# Designing a minibinder against an anti-sigma factor antagonist

The target was a bacterial anti-sigma factor antagonist.

Target sequence: MNITSTLCNELAVVALEGDVDLRCSPALRKELLERTFERRDIVVDLSGVGYIDSSGIAGLVEAYQGARDNGTRFLLAAPSEPVLRVLRLARLDRVFTIVDSVEPLAAASPGEPLS

Starting minibinder: SEAEREEREDVMHNARRVINFYGELIASDEAGEEEKRELARALIALLTQLGIQAIKVRRRIRAAQ

In silico complex, binder last:
């Protein structure tokens, strides 16, 4: 799995590519926690993810809690149907803010609220 | 090895995260009885999968010996 982190204005775009499982869990945790320490709004781009397991879910939950503690936004973008099914089974589809793509968020003018 | 210990600690950390978060959701006054049961089922499923992952890691280590 590859993790690519970029800044679009004040938004941290964390793009994941490949399977999100136990082998990448420490790297995912480190990357997302650094973004929460910086108090950034975070979008996790899931468009390159074909599979996520409970280790991946735990990492997303931890980042969500960190953003909540900061008062910052945490969003998931572009989950595939298999990934979305996992989120629904975990009952997280109503907890996480899920959007269809990163592009509207990345194109937002500075100071506009994330949805 | 140090890598093996780090992987086991990561699984335990993930399990604690999931337990704490779902415990919070289940304890919420906004969760109805049916939703609490569904959240409990989701928690058990996630913990079961984490246990299976721990077994797979141990099997890979044994195969490398």
């Amino acid at each position: 799995m590859n993790i690519t982190s970029t800044l679009c204005n004040e938004l941290a775009v964390v793009a994941l590519e490949g399977d999100v499982d136990l082998r990448c869990s420490p790297a995912l945790r480190k990357e997302l926690l650094e973004r929460t320490f910086e108090r950034r709004d975070i979008v996790v781009d899931l468009s390159g993810v074909g599979y996520i397991d409970s280790s991946g879910i735990a990492g997303l939950v931890e980042a969500y809690q960190g953003a909540r503690d900061n008062g910052t936004r945490f969003l998931l973008a572009a989950p595939s149907e298999p990934v979305l099914r996992v989120l629904r089974l975990a009952r997280l589809d109503r907890v996480f803010t899920i959007v269809d793509s990163v592009e509207p968020l990345a194109a937002a003018s500075p100071g506009e609220p994330l949805s | 090895s140090e890598a093996e210990r780090e992987e086991r600690e990561d699984v335990m950390h993930n399990a604690r995260r999931v337990i704490n978060f779902y415990g919070e959701l289940i304890a919420s006054d906004e969760a109805g009885e049916e939703e609490k049961r569904e959240l409990a089922r989701a928690l058990i499923a996630l913990l079961t999968q984490l246990g299976i992952q721990a077994i797979k890691v141990r099997r890979r280590i044994r195969a490398a010996q």

All structures and binding effects here were computed rather than measured, and may be mistaken.

## The binder's second helix and target S54

In the computational screen, the first swap, Q49Y, was predicted to weaken binding greatly. On the binder's second helix, Q49 had rested against target D53 and S54, hydrogen bonding to both the side chain and the backbone of S54. With tyrosine, no reliable complex emerged. A bulky ring probably could not reproduce the bonds of the glutamine amide, which offers a donor and an acceptor close together. The starting design remained the best design so far.

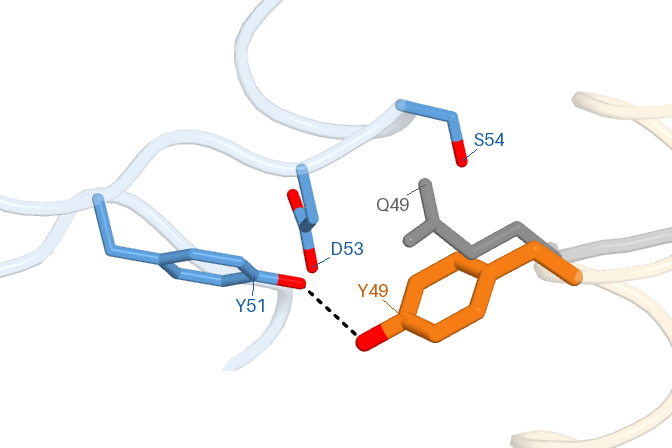
Q49Y with target Y51, D53 and S54, showing the old side chain in gray, the new one in orange and target residues in blue. Each close-up shows one of several predicted models, with close polar atoms joined by dashes; the text follows the consensus of the predictions, so the two can differ.

The prediction for L46Y was a large setback. Binder L46, about a turn from Q49, had lain against target S54 and I57, whereas the variant could not be placed with confidence. Tyrosine may have been too large for this spot, or its hydroxyl costly to bury.

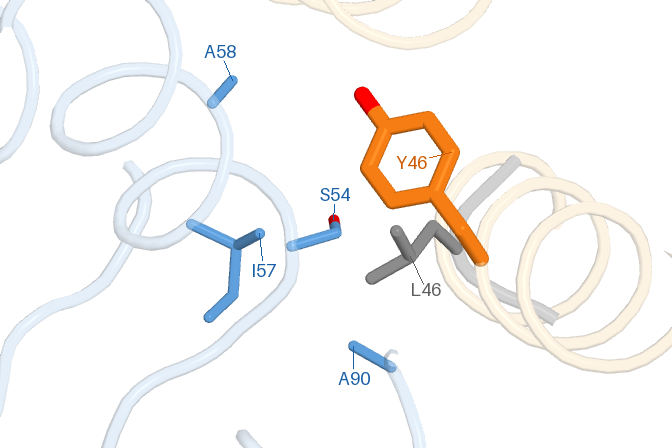
L46Y beside target S54, I57, A58 and A90.

The L46F variant was expected to bind worse. Phenylalanine kept the contacts with target S54 and I57 and also reached A58. Elsewhere, however, binder N14 lost its hydrogen bond to target S25, and binder Y22 and Q49 lost their packing against target L92 and D53, respectively. The ring seemed to fit only by disturbing other parts of the interface, so leucine stayed.

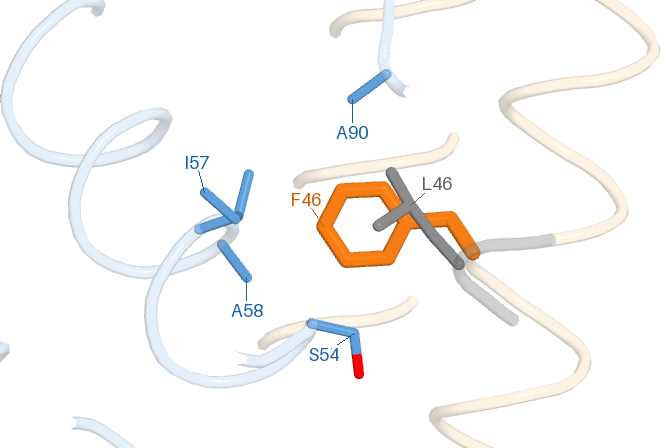
L46F with target S54, I57, A58 and A90.

## Around the target's loop at R91 to V95 and its neighbouring helices

The screen predicted that L25F would weaken binding severely. L25, on the binder's first helix, had only grazed target V95, and phenylalanine left the binder without a dependable placement. So slight a contact did not explain the loss; the ring may have crowded the target or the binder's own helices.

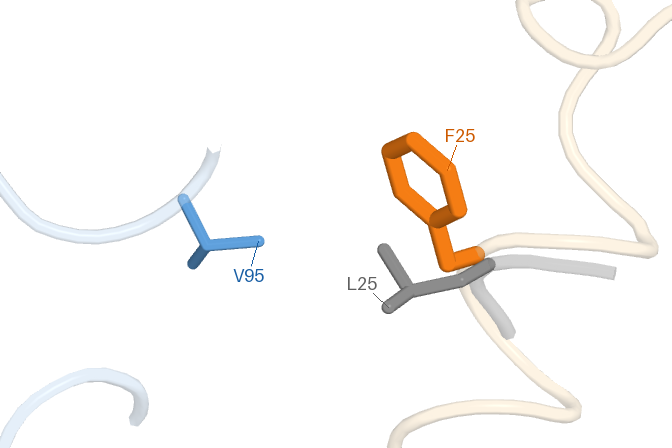
L25F near target V95.

In summary, L46I was a neutral change in predicted binding. Where leucine had packed against target S54 and I57, isoleucine only brushed those residues and A90. Binder Y22 also lost contact with target L92, and binder V57 with target L22. An aliphatic side chain of the same size was apparently easier to accommodate than either ring, but it offered no advantage and was not kept.

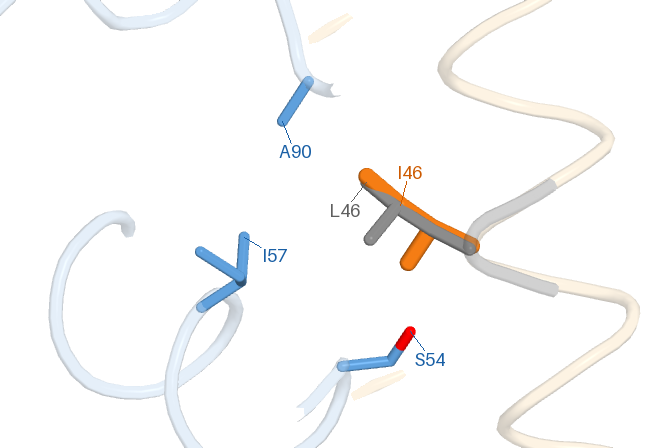
L46I beside target S54, I57 and A90.

The E35Q variant bound about equally well in the model. E35, on the binder's second helix, had made only marginal contact with target R94. Glutamine made no consistent target contact, and binder L39 came away from target R91. The negative charge seemed to contribute little here, and the swap was not carried forward.

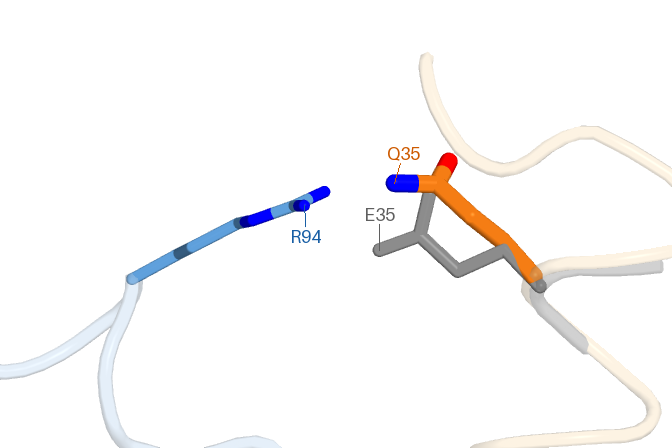
E35Q near target R94.

In the next trial, F21L was predicted to weaken binding sharply. From the binder's first helix, F21 had touched target V61, Y64 and Q65 on a helix, and L92 and V95 in a loop. Leucine yielded no convincing bound structure. Although still hydrophobic, it probably lacked the broad, flat surface needed to span both sides of this patch.

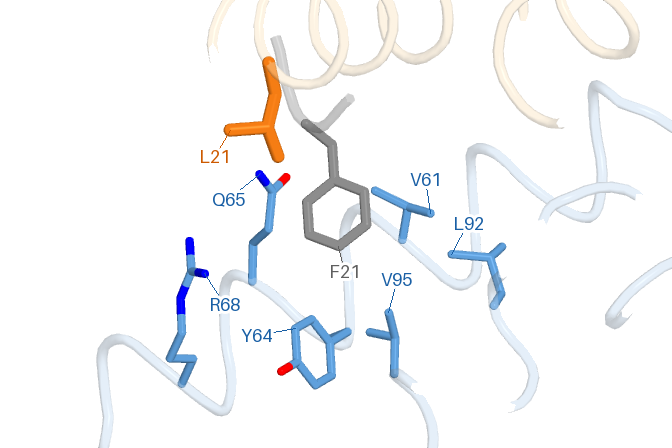
F21L laid onto the earlier design's pose, with target V61, Y64, Q65, R68, L92 and V95.

Y22I amounted to a major predicted setback. Binder Y22 had packed against target A90 and L92 while hydrogen bonding to the backbone of A90, and the variant's position on the target was uncertain. Isoleucine has neither the ring nor the hydroxyl, so this swap could not separate the value of the packing from that of the bond.

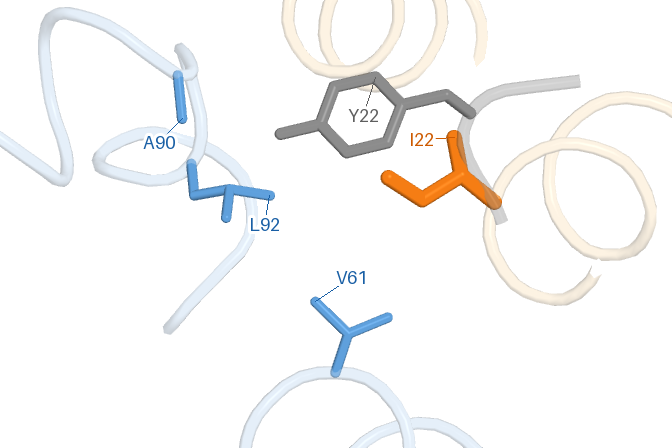
Y22I with target V61, A90 and L92.

The E38D variant was expected to bind about as well as the best design so far. At this position on the binder's second helix, both acids lay against target R91 and formed a salt bridge with it, although the variant lost the contact between binder V57 and target L22. The long, flexible arginine could presumably meet either acid. E38 was retained.

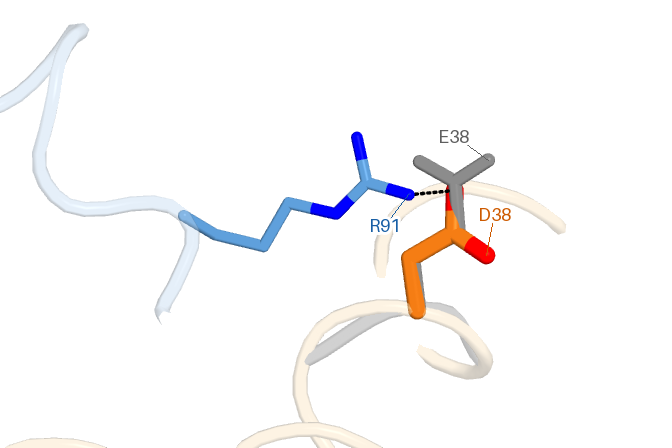
E38D beside target R91.

The calculations predicted much weaker binding for L25Y. Binder L25's glancing contact with target V95 gave way to a complex that could not be modelled reliably. Both aromatic swaps here had fared poorly, which suggested that ring size or shape mattered more than the hydroxyl.

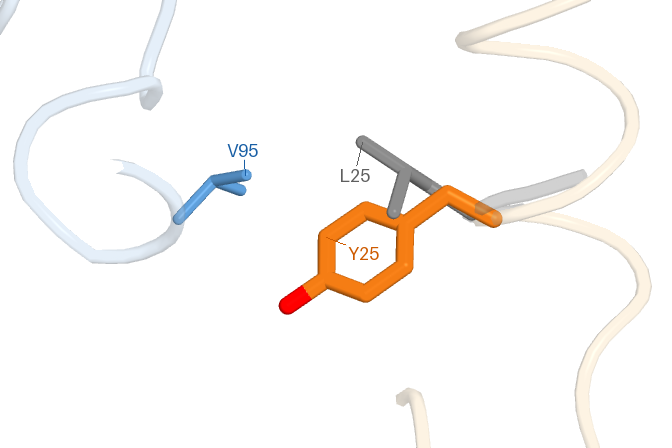
L25Y near target V95.

## Target R23 and the stretch from D53 to Q65

The predicted result for R60E was an improvement. On the binder's second helix, R60 had held a positive charge close to that of target R23. Glutamate formed a salt bridge with R23 instead, and binder N14 gained a contact with target S55. Turning repulsion into attraction was the likely benefit, and this variant became the best design so far.

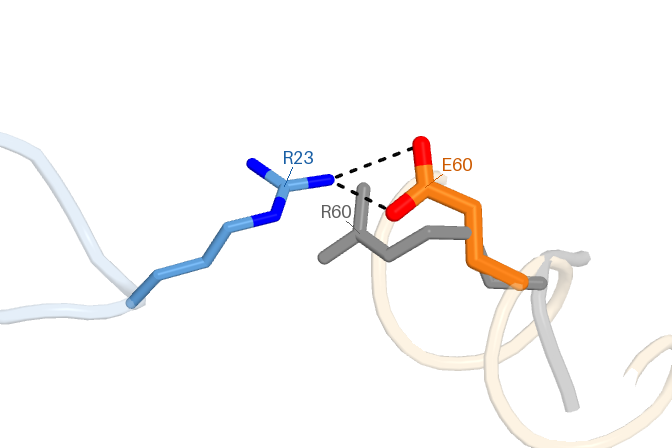
R60E beside target R23.

The Q49R variant, built on that design, was predicted to bind far worse. Binder Q49's hydrogen bonds to target S54 and its packing with D53 were replaced by no trustworthy arrangement. Arginine might have seemed a natural partner for the acidic D53, but, as with tyrosine, the result suggested that this site depended on glutamine's size and bonding geometry.

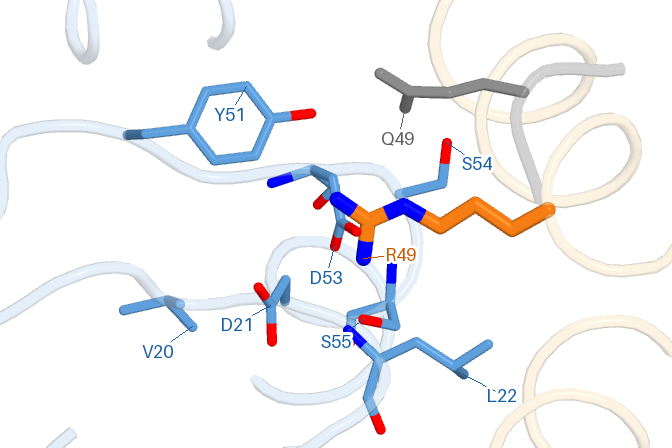
Q49R laid onto the earlier design's pose, with target residues including D21, Y51, D53 and S54.

In the screen, V18L was predicted to strengthen binding. Both valine and leucine reached from the binder's first helix to target A58, and binder V57 gained a contact with target R23. Alanine's small side chain leaves room above a helix surface, which the longer leucine may have filled more completely. The swap joined R60E in the best design so far.

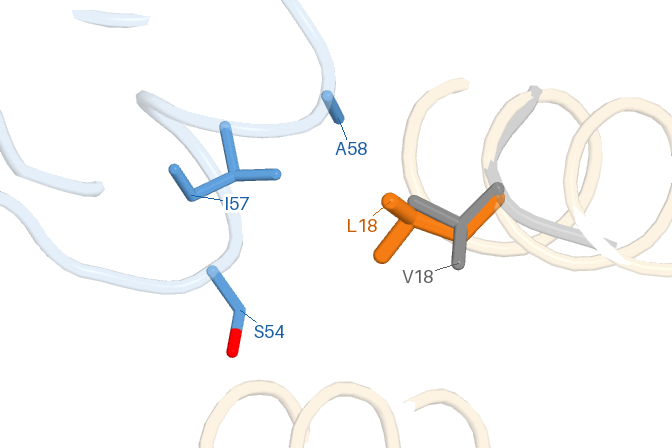
V18L with target S54, I57 and A58.

The computed verdict on L18S was a large setback. Binder L18 had covered target A58, but with serine no well-defined complex was found. A small polar side chain probably left that surface poorly covered. The order of leucine, then valine, then serine was consistent with a need for nonpolar bulk, and L18 stayed.

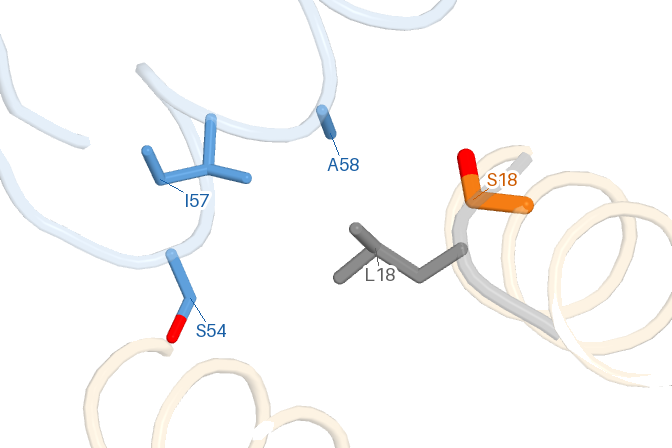
L18S laid onto the earlier design's pose, with target S54, I57 and A58.

The N20T variant was modelled as binding about equally. N20, on the binder's first helix, had hydrogen bonded to target Q65, which threonine scarcely reached. Binder E38 gained a salt bridge with target R91, while binder F21 lost contact with target V95. Either the hydrogen bond was worth little or the changes offset one another. The swap was not kept.

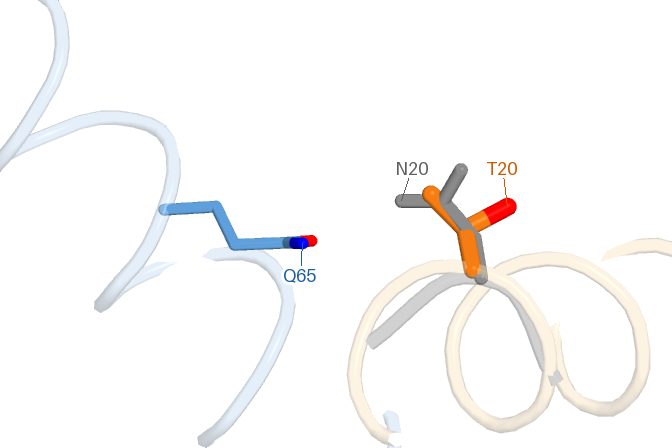
N20T beside target Q65.

## The surfaces at target L22 and A90

The screen predicted that A54I would weaken binding. A54, on the binder's second helix, had lightly touched target L22, yet the larger isoleucine found no stable target contact. Binder V57 lost contact with target R23, although binder L50 gained one with target S54, and binder Q53 gained packing with target L22 and a hydrogen bond to D53. These mixed changes did not explain the decline. Alanine was retained.

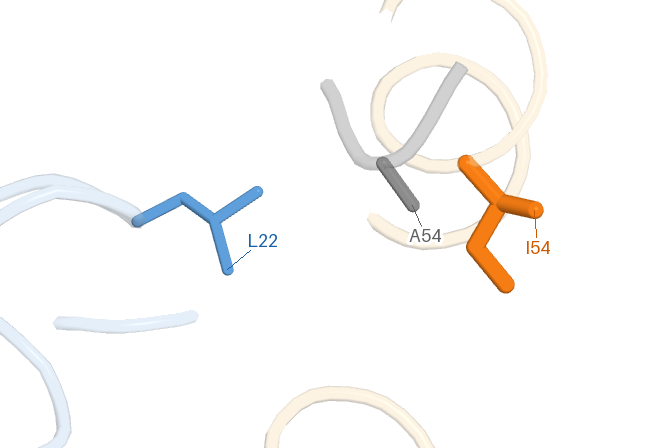
A54I near target L22.

Y22L came out as a severe predicted setback. Binder Y22 had been hydrogen bonded to the backbone of target A90 and in contact with L92, while leucine gave no credible binding arrangement. Together with Y22I, this suggested that hydrophobicity alone could not replace tyrosine's reach, ring and hydroxyl.

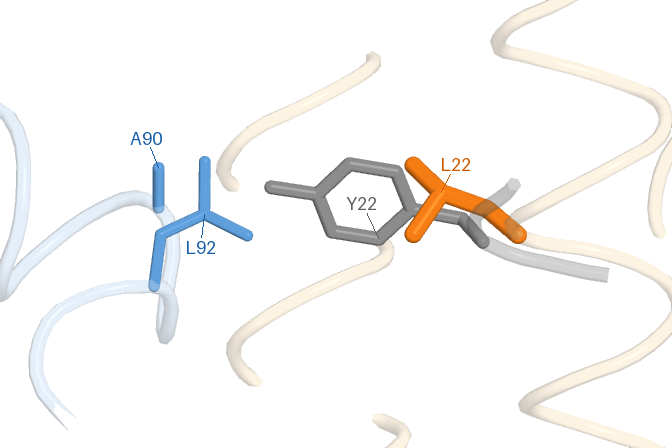
Y22L laid onto the earlier design's pose, with target A90 and L92.

The E7L variant was predicted to bind better. E7, early in the binder's first helix, had only skimmed target L22. Leucine settled against it, and binder E38 gained a salt bridge with target R91. A nonpolar partner probably suited the target's leucine better than a charged carboxylate did. The swap was carried into the best design so far.

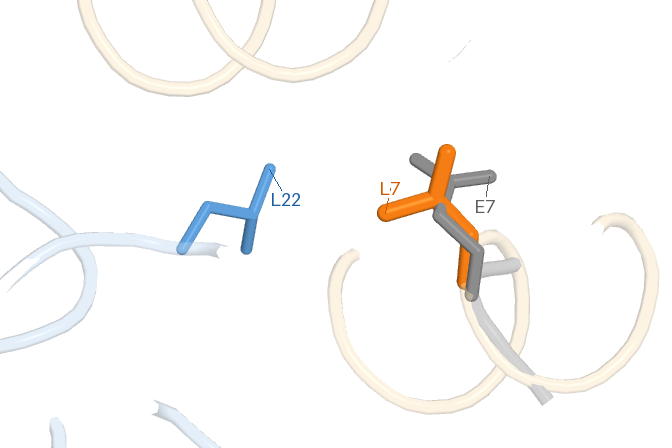
E7L beside target L22.

In the computational screen, A42F was predicted to weaken binding. A42, on the binder's second helix, had sat against target A90, and phenylalanine reached L89 as well. However, binder Y22, E38 and L46 lost their packing against target L92, R91 and I57, respectively. As with L46F, a ring seemed to gain a local contact at its neighbours' expense, and the swap was dropped.

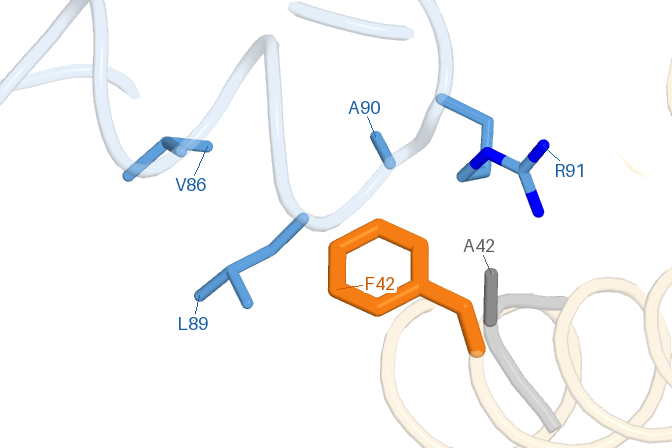
A42F with target V86, L89, A90 and R91.

## The interface as a whole

The highest-ranked design in the series carried E7L+V18L+R60E. It had a confidently modelled interface and was predicted to bind far better than the starting design.

Final sequence: SEAERELREDVMHNARRLINFYGELIASDEAGEEEKRELARALIALLTQLGIQAIKVRREIRAAQ

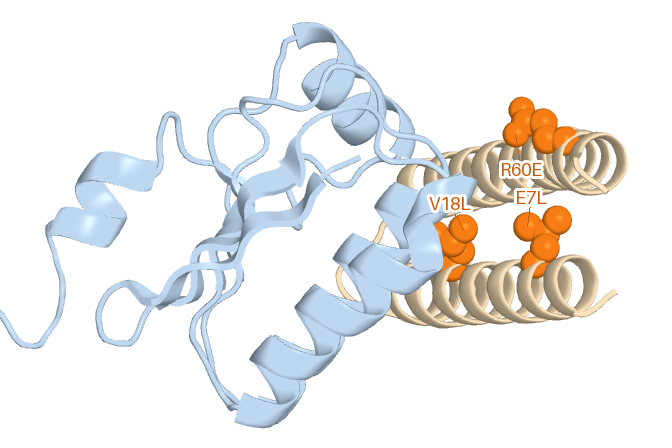
The final complex, with the target in pale blue, the binder in pale orange and side chains that differ from the start as orange spheres.

The predictions favored an interface carried by both binder helices. On the first, they called for the broad ring of F21 between the target's helix and loop, tyrosine at 22 to reach the backbone of target A90, and leucines at 18 and 7 to cover target A58 and L22. Binder D10, H13, N14 and E24 added polar contacts with target S25, R29, E62 and R68, although no trial tested their importance.

On the second helix, the predictions favored glutamine at 49 to hydrogen bond with target S54, a medium aliphatic residue at 46, alanine at 42 and 54, and an acid at 60 facing target R23. Either acid served at binder position 38, and positions 35 and 20 tolerated the polar swaps tried.

The binder changes they disfavored were aromatic rings at 25, 42 and 46, aliphatic replacements for the rings at 21 and 22, tyrosine or arginine at 49, serine at 18, isoleucine at 54, and a positive charge at 60.